Scientist: The target is Proteophosphoglycan: MNLSELEKLLKNQKQAPVELWNPPYCGEMDMLLKSDGSWWHQGSPILRHNLVKLFSRIIKKESEKYFLVTPVEKFAIQVEDAPFLAIDFQQVEDKQQPNPWLVFETNVGDLVQLNQKHALVLKAAPANSDTQQPYIQVRANLEAKLARSVFYHLVELGEIYQKNNQQRLRVPSGSYWFDLGAIE

The starting nanobody is: QVQLQESGGGLVQAGGSLRLSCAVSGSISSQIAVGWYRQAPGKQREFVASIKGPDKKNYRDSVKGRFTISRDNAKNTVYLQMNSLKPEDTAVYYCNAWVEKGSNPFSFRAYWGQGTQVTVSS

Backbone model:
Amino acid sequence: MNLSELEKLLKNQKQAPVELWNPPYCGEMDMLLKSDGSWWHQGSPILRHNLVKLFSRIIKKESEKYFLVTPVEKFAIQVEDAPFLAIDFQQVEDKQQPNPWLVFETNVGDLVQLNQKHALVLKAAPANSDTQQPYIQVRANLEAKLARSVFYHLVELGEIYQKNNQQRLRVPSGSYWFDLGAIE
Amino acid sequence: QVQLQESGGGLVQAGGSLRLSCAVSGSISSQIAVGWYRQAPGKQREFVASIKGPDKKNYRDSVKGRFTISRDNAKNTVYLQMNSLKPEDTAVYYCNAWVEKGSNPFSFRAYWGQGTQVTVSS
């Protein structure tokens, strides 16, 4: 994909204005977003990808809890780790930048250009406080966890740097650099 | 355990070519990404190219179109063909492998070769 195509795709991404909606809480929906990116309703996987994509546009995170919201109702849902999974990335050349942009794709069809607004951060997962895991900022306060294979693809193109007397790995996206962790 | 042994460095005129080799031994899988880094004096070690499996290749932007990474599974050897060499390519070139630690899916370890000097004169 070239820069012009990327700019068109990012411009055309539709988002529901969930930040503007403050509906009454209507209870818990039996919906589980698993860490592998699959969505489960009443114990069965949702196999219709377009339905998953539709619901993904109305997720709202409040105080470490997740909801599906409309203008008139709010239902709690369960999220194992992050609501989205980054399943791929590509490098997009930009003549005005010292490095290509890293552009991620989520399991629900978001495209995310890695930059200052959409950062990659290492932090503890909700279920495992002992290790840091890679997340990207997708939209608002919603994140995608990187799939294991995607993370190791980043490691394979990483640049070494020193921080706090540790050797660490980082990757560039445009003019920004993002830490991947200590080299063990 | 992975062991890496480099060869093929040397002195070459600008515009010339060199082929680096990295013999890979130990517990080796085609799923292990093998690559090349380089370090010029006073600079940090920087990524050059990597290969994983038969077709997953990555290159530093400044070497795309000039450098080609390849793998010969029968010889368990990774090659870096360097064409159209420039003085700024002068560095010690290191073969590397990034290996996942089995107990932590986002923890990684580097294995390095000894390094081979590439010097490009103008």
């Amino acid at each position: 994909m070239n820069l012009s195509e990327l700019e068109k795709l990012l411009k055309n991404q539709k988002q529901a204005p969930v930040e503007l909606w403050n509906p009454p809480y209507c209870g818990e929906m039996d919906m589980l977003l698993k860490s592998d990116g699959s969505w489960w309703h009443q114990g069965s996987p949702i196999l219709r990808h377009n339905l998953v994509k539709l619901f993904s546009r109305i997720i709202k995170k409040e105080s470490e809890k997740y909801f599906l919201v409309t203008p008139v109702e709010k239902f709690a849902i369960q999220v194992e780790d992050a609501p989205f999974l980054a399943i791929d990335f590509q490098q997009v050349e930009d003549k005005q930048q010292p490095n290509p942009w890293l552009v991620f794709e989520t399991n629900v069809g978001d495209l995310v250009q890695l930059n200052q607004k959409h950062a990659l951060v290492l932090k503890a997962a909700p279920a495992n406080s002992d290790t840091q895991q890679p997340y990207i900022q997708v939209r608002a306060n919603l994140e995608a966890k990187l799939a294991r294979s995607v993370f190791y693809h980043l490691v394979e193109l990483g640049e070494i740097y020193q921080k706090n007397n540790q050797q660490r790995l980082r990757v560039p996206s445009g003019s920004y650099w993002f830490d991947l962790g200590a080299i063990e | 355990q992975v062991q890496l042994q480099e060869s093929g460095g040397g002195l070459v005129q600008a515009g010339g070519s060199l082929r680096l080799s990295c013999a890979v031994s130990g517990s080796i899988s085609s799923q292990i990404a093998v690559g090349w880094y380089r370090q010029a004096p006073g600079k940090q070690r920087e990524f050059v190219a990597s290969i994983k499996g038969p077709d997953k290749k990555n290159y530093r932007d400044s070497v795309k179109g000039r450098f080609t990474i390849s793998r010969d599974n029968a010889k368990n050897t990774v090659y870096l063909q360097m064409n159209s060499l420039k003085p700024e390519d002068t560095a010690v070139y290191y073969c590397n492998a990034w290996v996942e630690k089995g107990s932590n899916p986002f923890s990684f370890r580097a294995y390095w070769g000894q390094g081979t000097q590439v010097t490009v004169s103008s």

All structures and binding effects here are computed, not measured.

Numbering each chain sequentially, the first mutant has S107→G and F108→H in the binder's CDR3. S107 hydrogen-bonds to target Y152 and E184, while F108 nestles among target F151, V155 and L169. Does the pair improve predicted binding?

Colleague: No, it makes it far worse, with no reliable pose. Losing a hydroxyl and making a greasy anchor polar may both hurt.

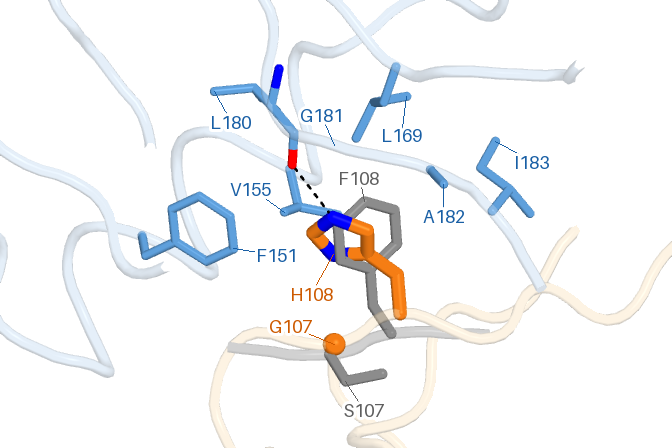
S107→G and F108→H (old side chains gray, new orange) near target F151, V155 and L169 (blue). In every panel, a dashed line is a polar contact in that particular model; the text goes by what most predictions agree on, which may be fewer bonds.

Scientist: Next are N58→Q and R109→H. N58 hydrogen-bonds to target H153, and R109 grazes target E184. Is predicted binding worse than for the current lead, still the starting design?

Colleague: Yes, far worse. No dependable complex emerges, so the cause is unclear.

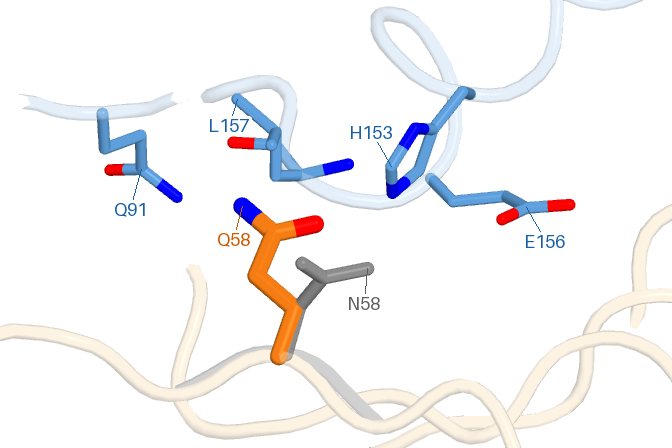
N58→Q, overlaid on the earlier pose, near target H153, E156 and L157.

Scientist: S50 bonds to target E156's backbone, while P105 rests on target R148 and bonds to Y152. Compared with the current lead, have S50→V and P105→Q improved modelled binding?

Colleague: No, it has declined sharply, leaving the placement uncertain. The hydroxyl or proline's rigidity may be missed.

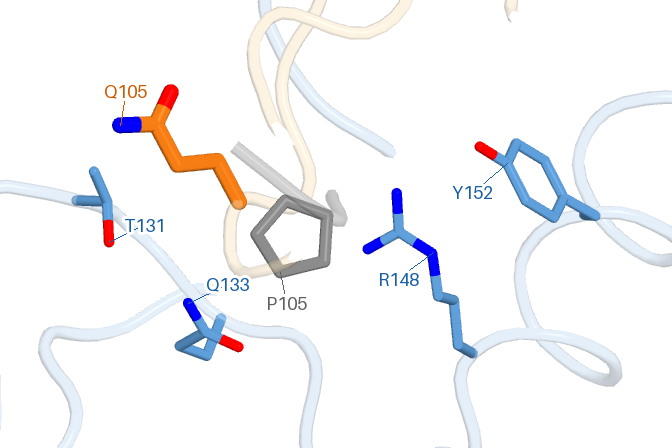
P105→Q near target R148 and Y152.

Scientist: E100 forms a salt bridge with target R148, which P105 also touches. Do E100→L and P105→R improve expected binding?

Colleague: No, they make it far worse, without a convincing pose. Removing an acid and adding a base near that arginine plausibly creates repulsion.

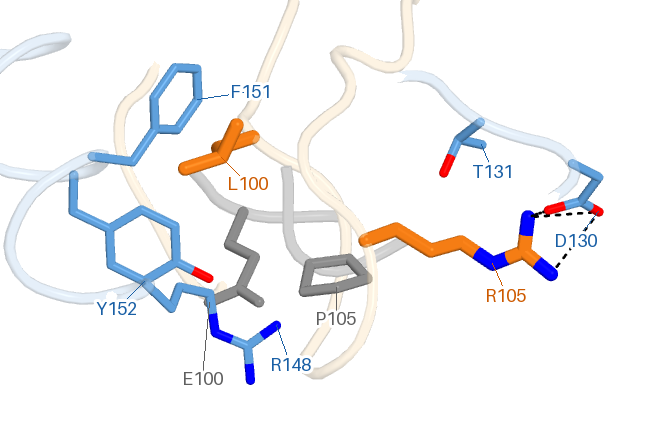
E100→L and P105→R near target R148 and Y152.

Scientist: Take E100→P, F106→Y and F108→V, changing that salt bridge and two rings against target F151. Is predicted binding worse?

Colleague: Yes, it is worse. Y106 bonds to target L146's backbone, but the bridge disappears and V108 packs only against target V155. The losses probably outweigh the gain.

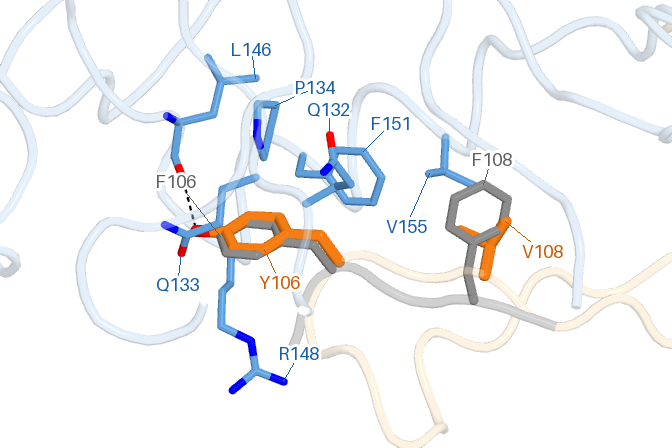
F106→Y and F108→V near target L146, F151 and V155.

Scientist: Now W98→L, S103→R and F106→Y. W98 touches target V155, L169 and I183, S103 has no lasting partner, and F106 lies against target P134 and F151. Has computed binding improved?

Colleague: Yes, and this becomes the current lead. L98 keeps target L169, Y106 keeps P134 and F151, and R103 stays free. Binder Y37 now bonds to target I160, and binder K56 and N58 to target E156. Perhaps the smaller leucine lets the interface resettle, though no edit is isolated.

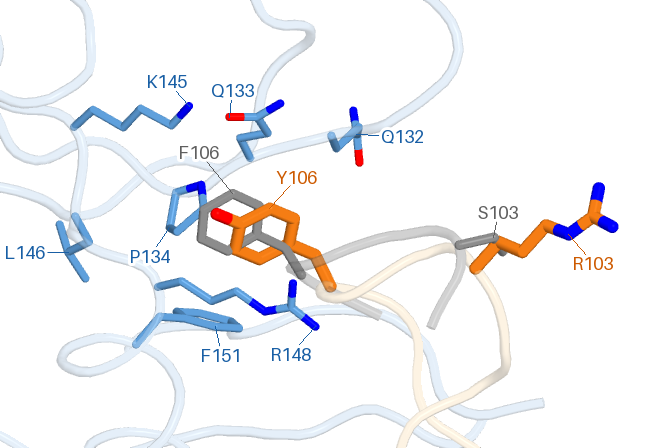
F106→Y and S103→R with target Q133, P134 and F151.

Scientist: Here A33 lacks a stable contact, and E100 leans on target Y152. Do A33→K and E100→R improve predicted binding?

Colleague: Yes, and both carry forward. R100 retains that contact, while K33 in CDR1 bonds to the target backbone at V155, E156 and G158. Its positive charge likely suits the carbonyls at this helix end.

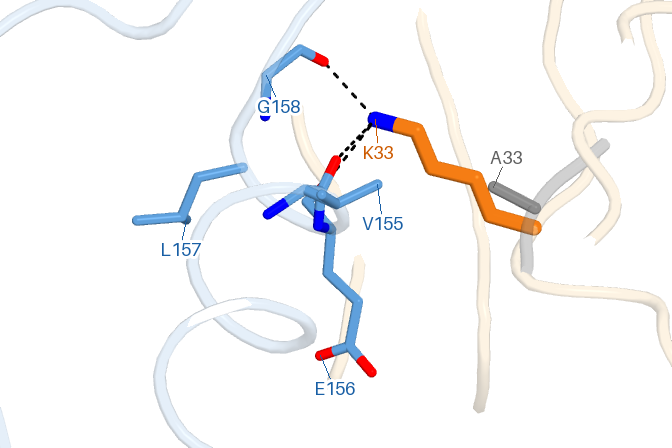
A33→K near target V155, E156 and G158.

Scientist: K33→A and P105→M replace that lysine and the proline on target R148. Is modelled binding worse?

Colleague: Yes, it is worse. M105 still touches R148, but its backbone bond to target Y152 goes, as do the lysine's bonds. Either loss could matter.

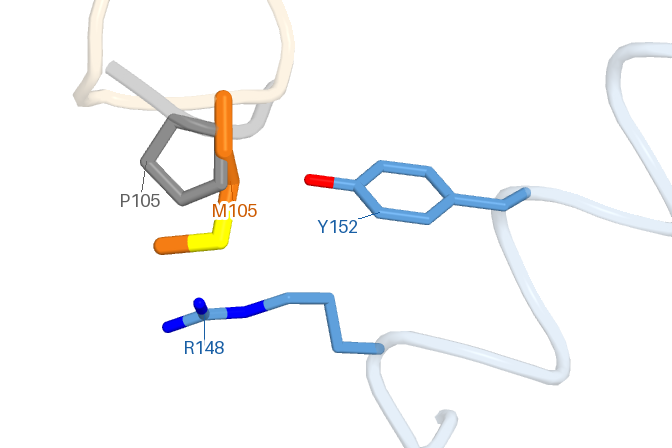
P105→M near target R148 and Y152.

Scientist: K56 pairs with target E156, and F108 covers the hydrophobic patch around target V155. Have K56→L and F108→H improved expected binding?

Colleague: No, it is on a par, so the current lead stays. The salt bridge goes, but H108 keeps most of the packing and its backbone bond to target E184. Histidine seems tolerable here.

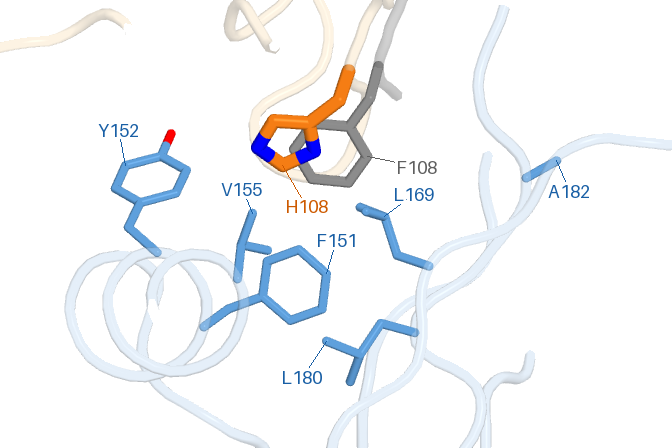
F108→H near target F151, V155 and L169.

Scientist: S50 now only brushes target E156, while P105 still meets target R148. Do S50→L and P105→R improve computed binding?

Colleague: No, they make it far worse. R105 loses that packing, and binder K56 and N58 release target E156. Like charges and leucine's bulk may disturb the fit.

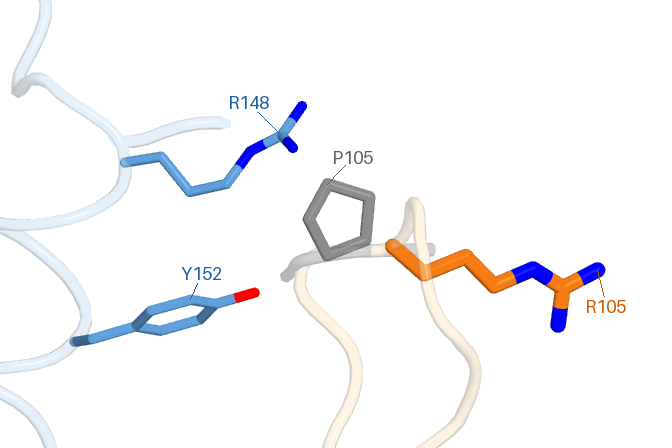
P105→R near target R148 and Y152.

Scientist: Consider I32→L, Y106→I and F108→V. I32 touches target V155, and both rings touch target F151. Is predicted binding worse?

Colleague: Yes, it is worse. L32 shifts to target Y152 and I106 keeps F151, but binder P105 and V108 lose their backbone bonds to the target, suggesting a displaced loop.

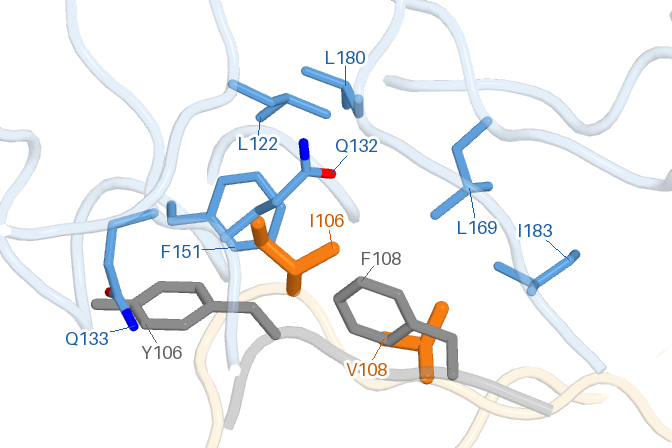
Y106→I and F108→V near target Q133, F151 and L169.

Scientist: R100 lies against target Y152, and A110 skims target I160 and I183. Have R100→T and A110→R improved modelled binding?

Colleague: No, it has declined steeply, with no trustworthy pose. Arginine may crowd position 110, or threonine may be too short.

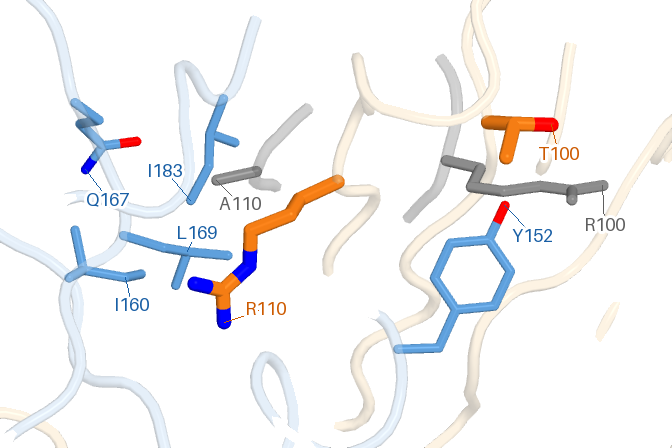
R100→T and A110→R near target Y152, I160 and I183.

Scientist: K101 forms a salt bridge with target E184, and F108 occupies the hydrophobic patch. Do K101→S and F108→V improve predicted binding?

Colleague: Yes, this becomes the current lead. S101 hydrogen-bonds to target E184, and V108 keeps target F151, V155, L169 and the backbone bond to E184. Binder I32 and L98 gain packing, so smaller residues may allow closer seating. Valine also appears in two poorer mutants, so context seems important.

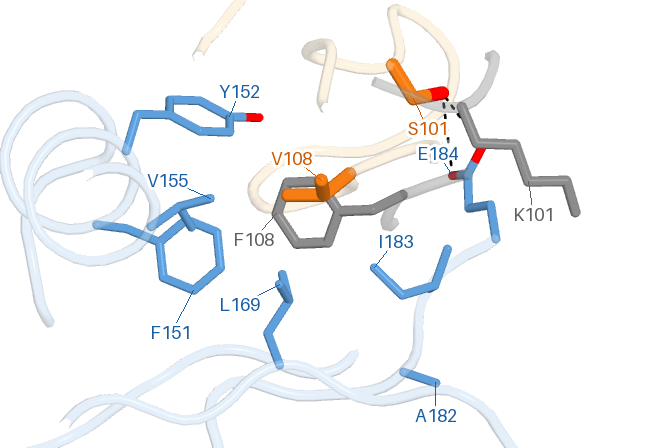
K101→S and F108→V near target F151, V155 and E184.

Scientist: N96 grazes target I160, while L98 presses against it. Is expected binding worse with N96→W and L98→V?

Colleague: Yes, far worse. W96 packs against I160, but V98 hardly reaches it, and binder F47, N58 and V108 lose contacts. The large ring may wedge the surfaces apart.

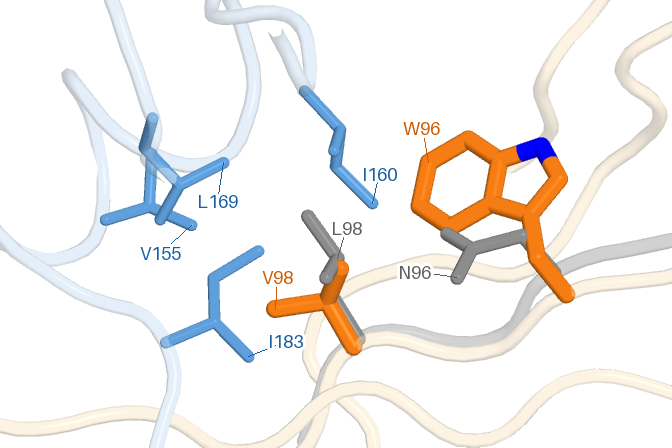
N96→W and L98→V near target V155 and I160.

Scientist: K52 pairs with target E156's charge, and Y106 contacts target P134, R148 and F151. Have K52→I and Y106→D improved computed binding?

Colleague: No, it is about level, and neither is kept. I52 packs without the salt bridge, while D106 forms one with target R148 and bonds to target N128 and Q133. These gains may offset the losses.

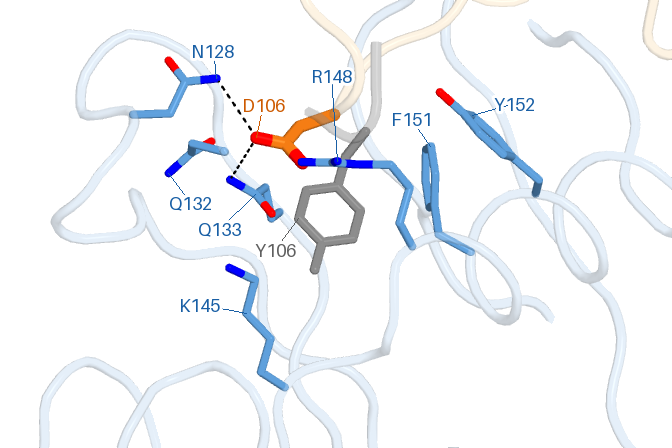
Y106→D near target N128, Q133 and R148.

Scientist: K57 has no steady partner, R100 touches target Y152, and S101 bonds to target E184. Do K57→T, R100→P and S101→N improve predicted binding?

Colleague: No, they make it worse. Those contacts persist, but binder I32 loses its packing on the target helix. Proline might reshape the neighboring loop.

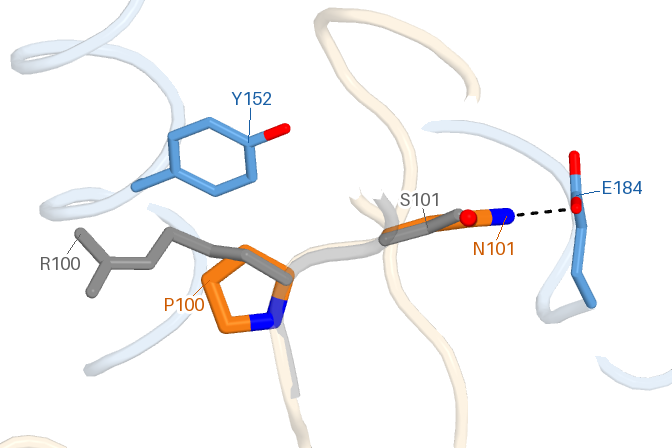
R100→P and S101→N near target Y152 and E184.

Scientist: Which design is best overall?

Colleague: The one with A33→K, W98→L, E100→R, K101→S, S103→R, F106→Y and F108→V. It has a confidently modelled interface and is predicted to bind far better than the start.

Its sequence is: QVQLQESGGGLVQAGGSLRLSCAVSGSISSQIKVGWYRQAPGKQREFVASIKGPDKKNYRDSVKGRFTISRDNAKNTVYLQMNSLKPEDTAVYYCNALVRSGRNPYSVRAYWGQGTQVTVSS

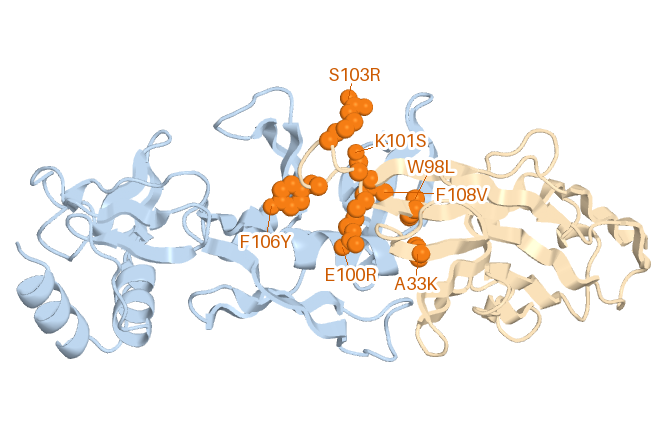
The final complex, with the target pale blue, the binder pale orange and changed side chains as orange spheres.

Scientist: What does this target want from a binder?

Colleague: The predictions favor a close fit along the target helix from R148 to L157. At its end, they favor binder K33 donating hydrogen bonds to the backbone, with I32 packing alongside and L98 against target I160. Binder 108 should cover target F151, V155 and L169 while keeping its backbone bond to E184, and valine suffices alongside a small, polar S101. At binder 106, tyrosine packs well, though aspartate offers a polar alternative in one combination.

They also favor keeping binder P105, since every mutant replacing it fares worse, and avoiding proline at 100 or extra bulk at 50, 96 and 110. All these edits come in combinations, so each individual preference remains an inference.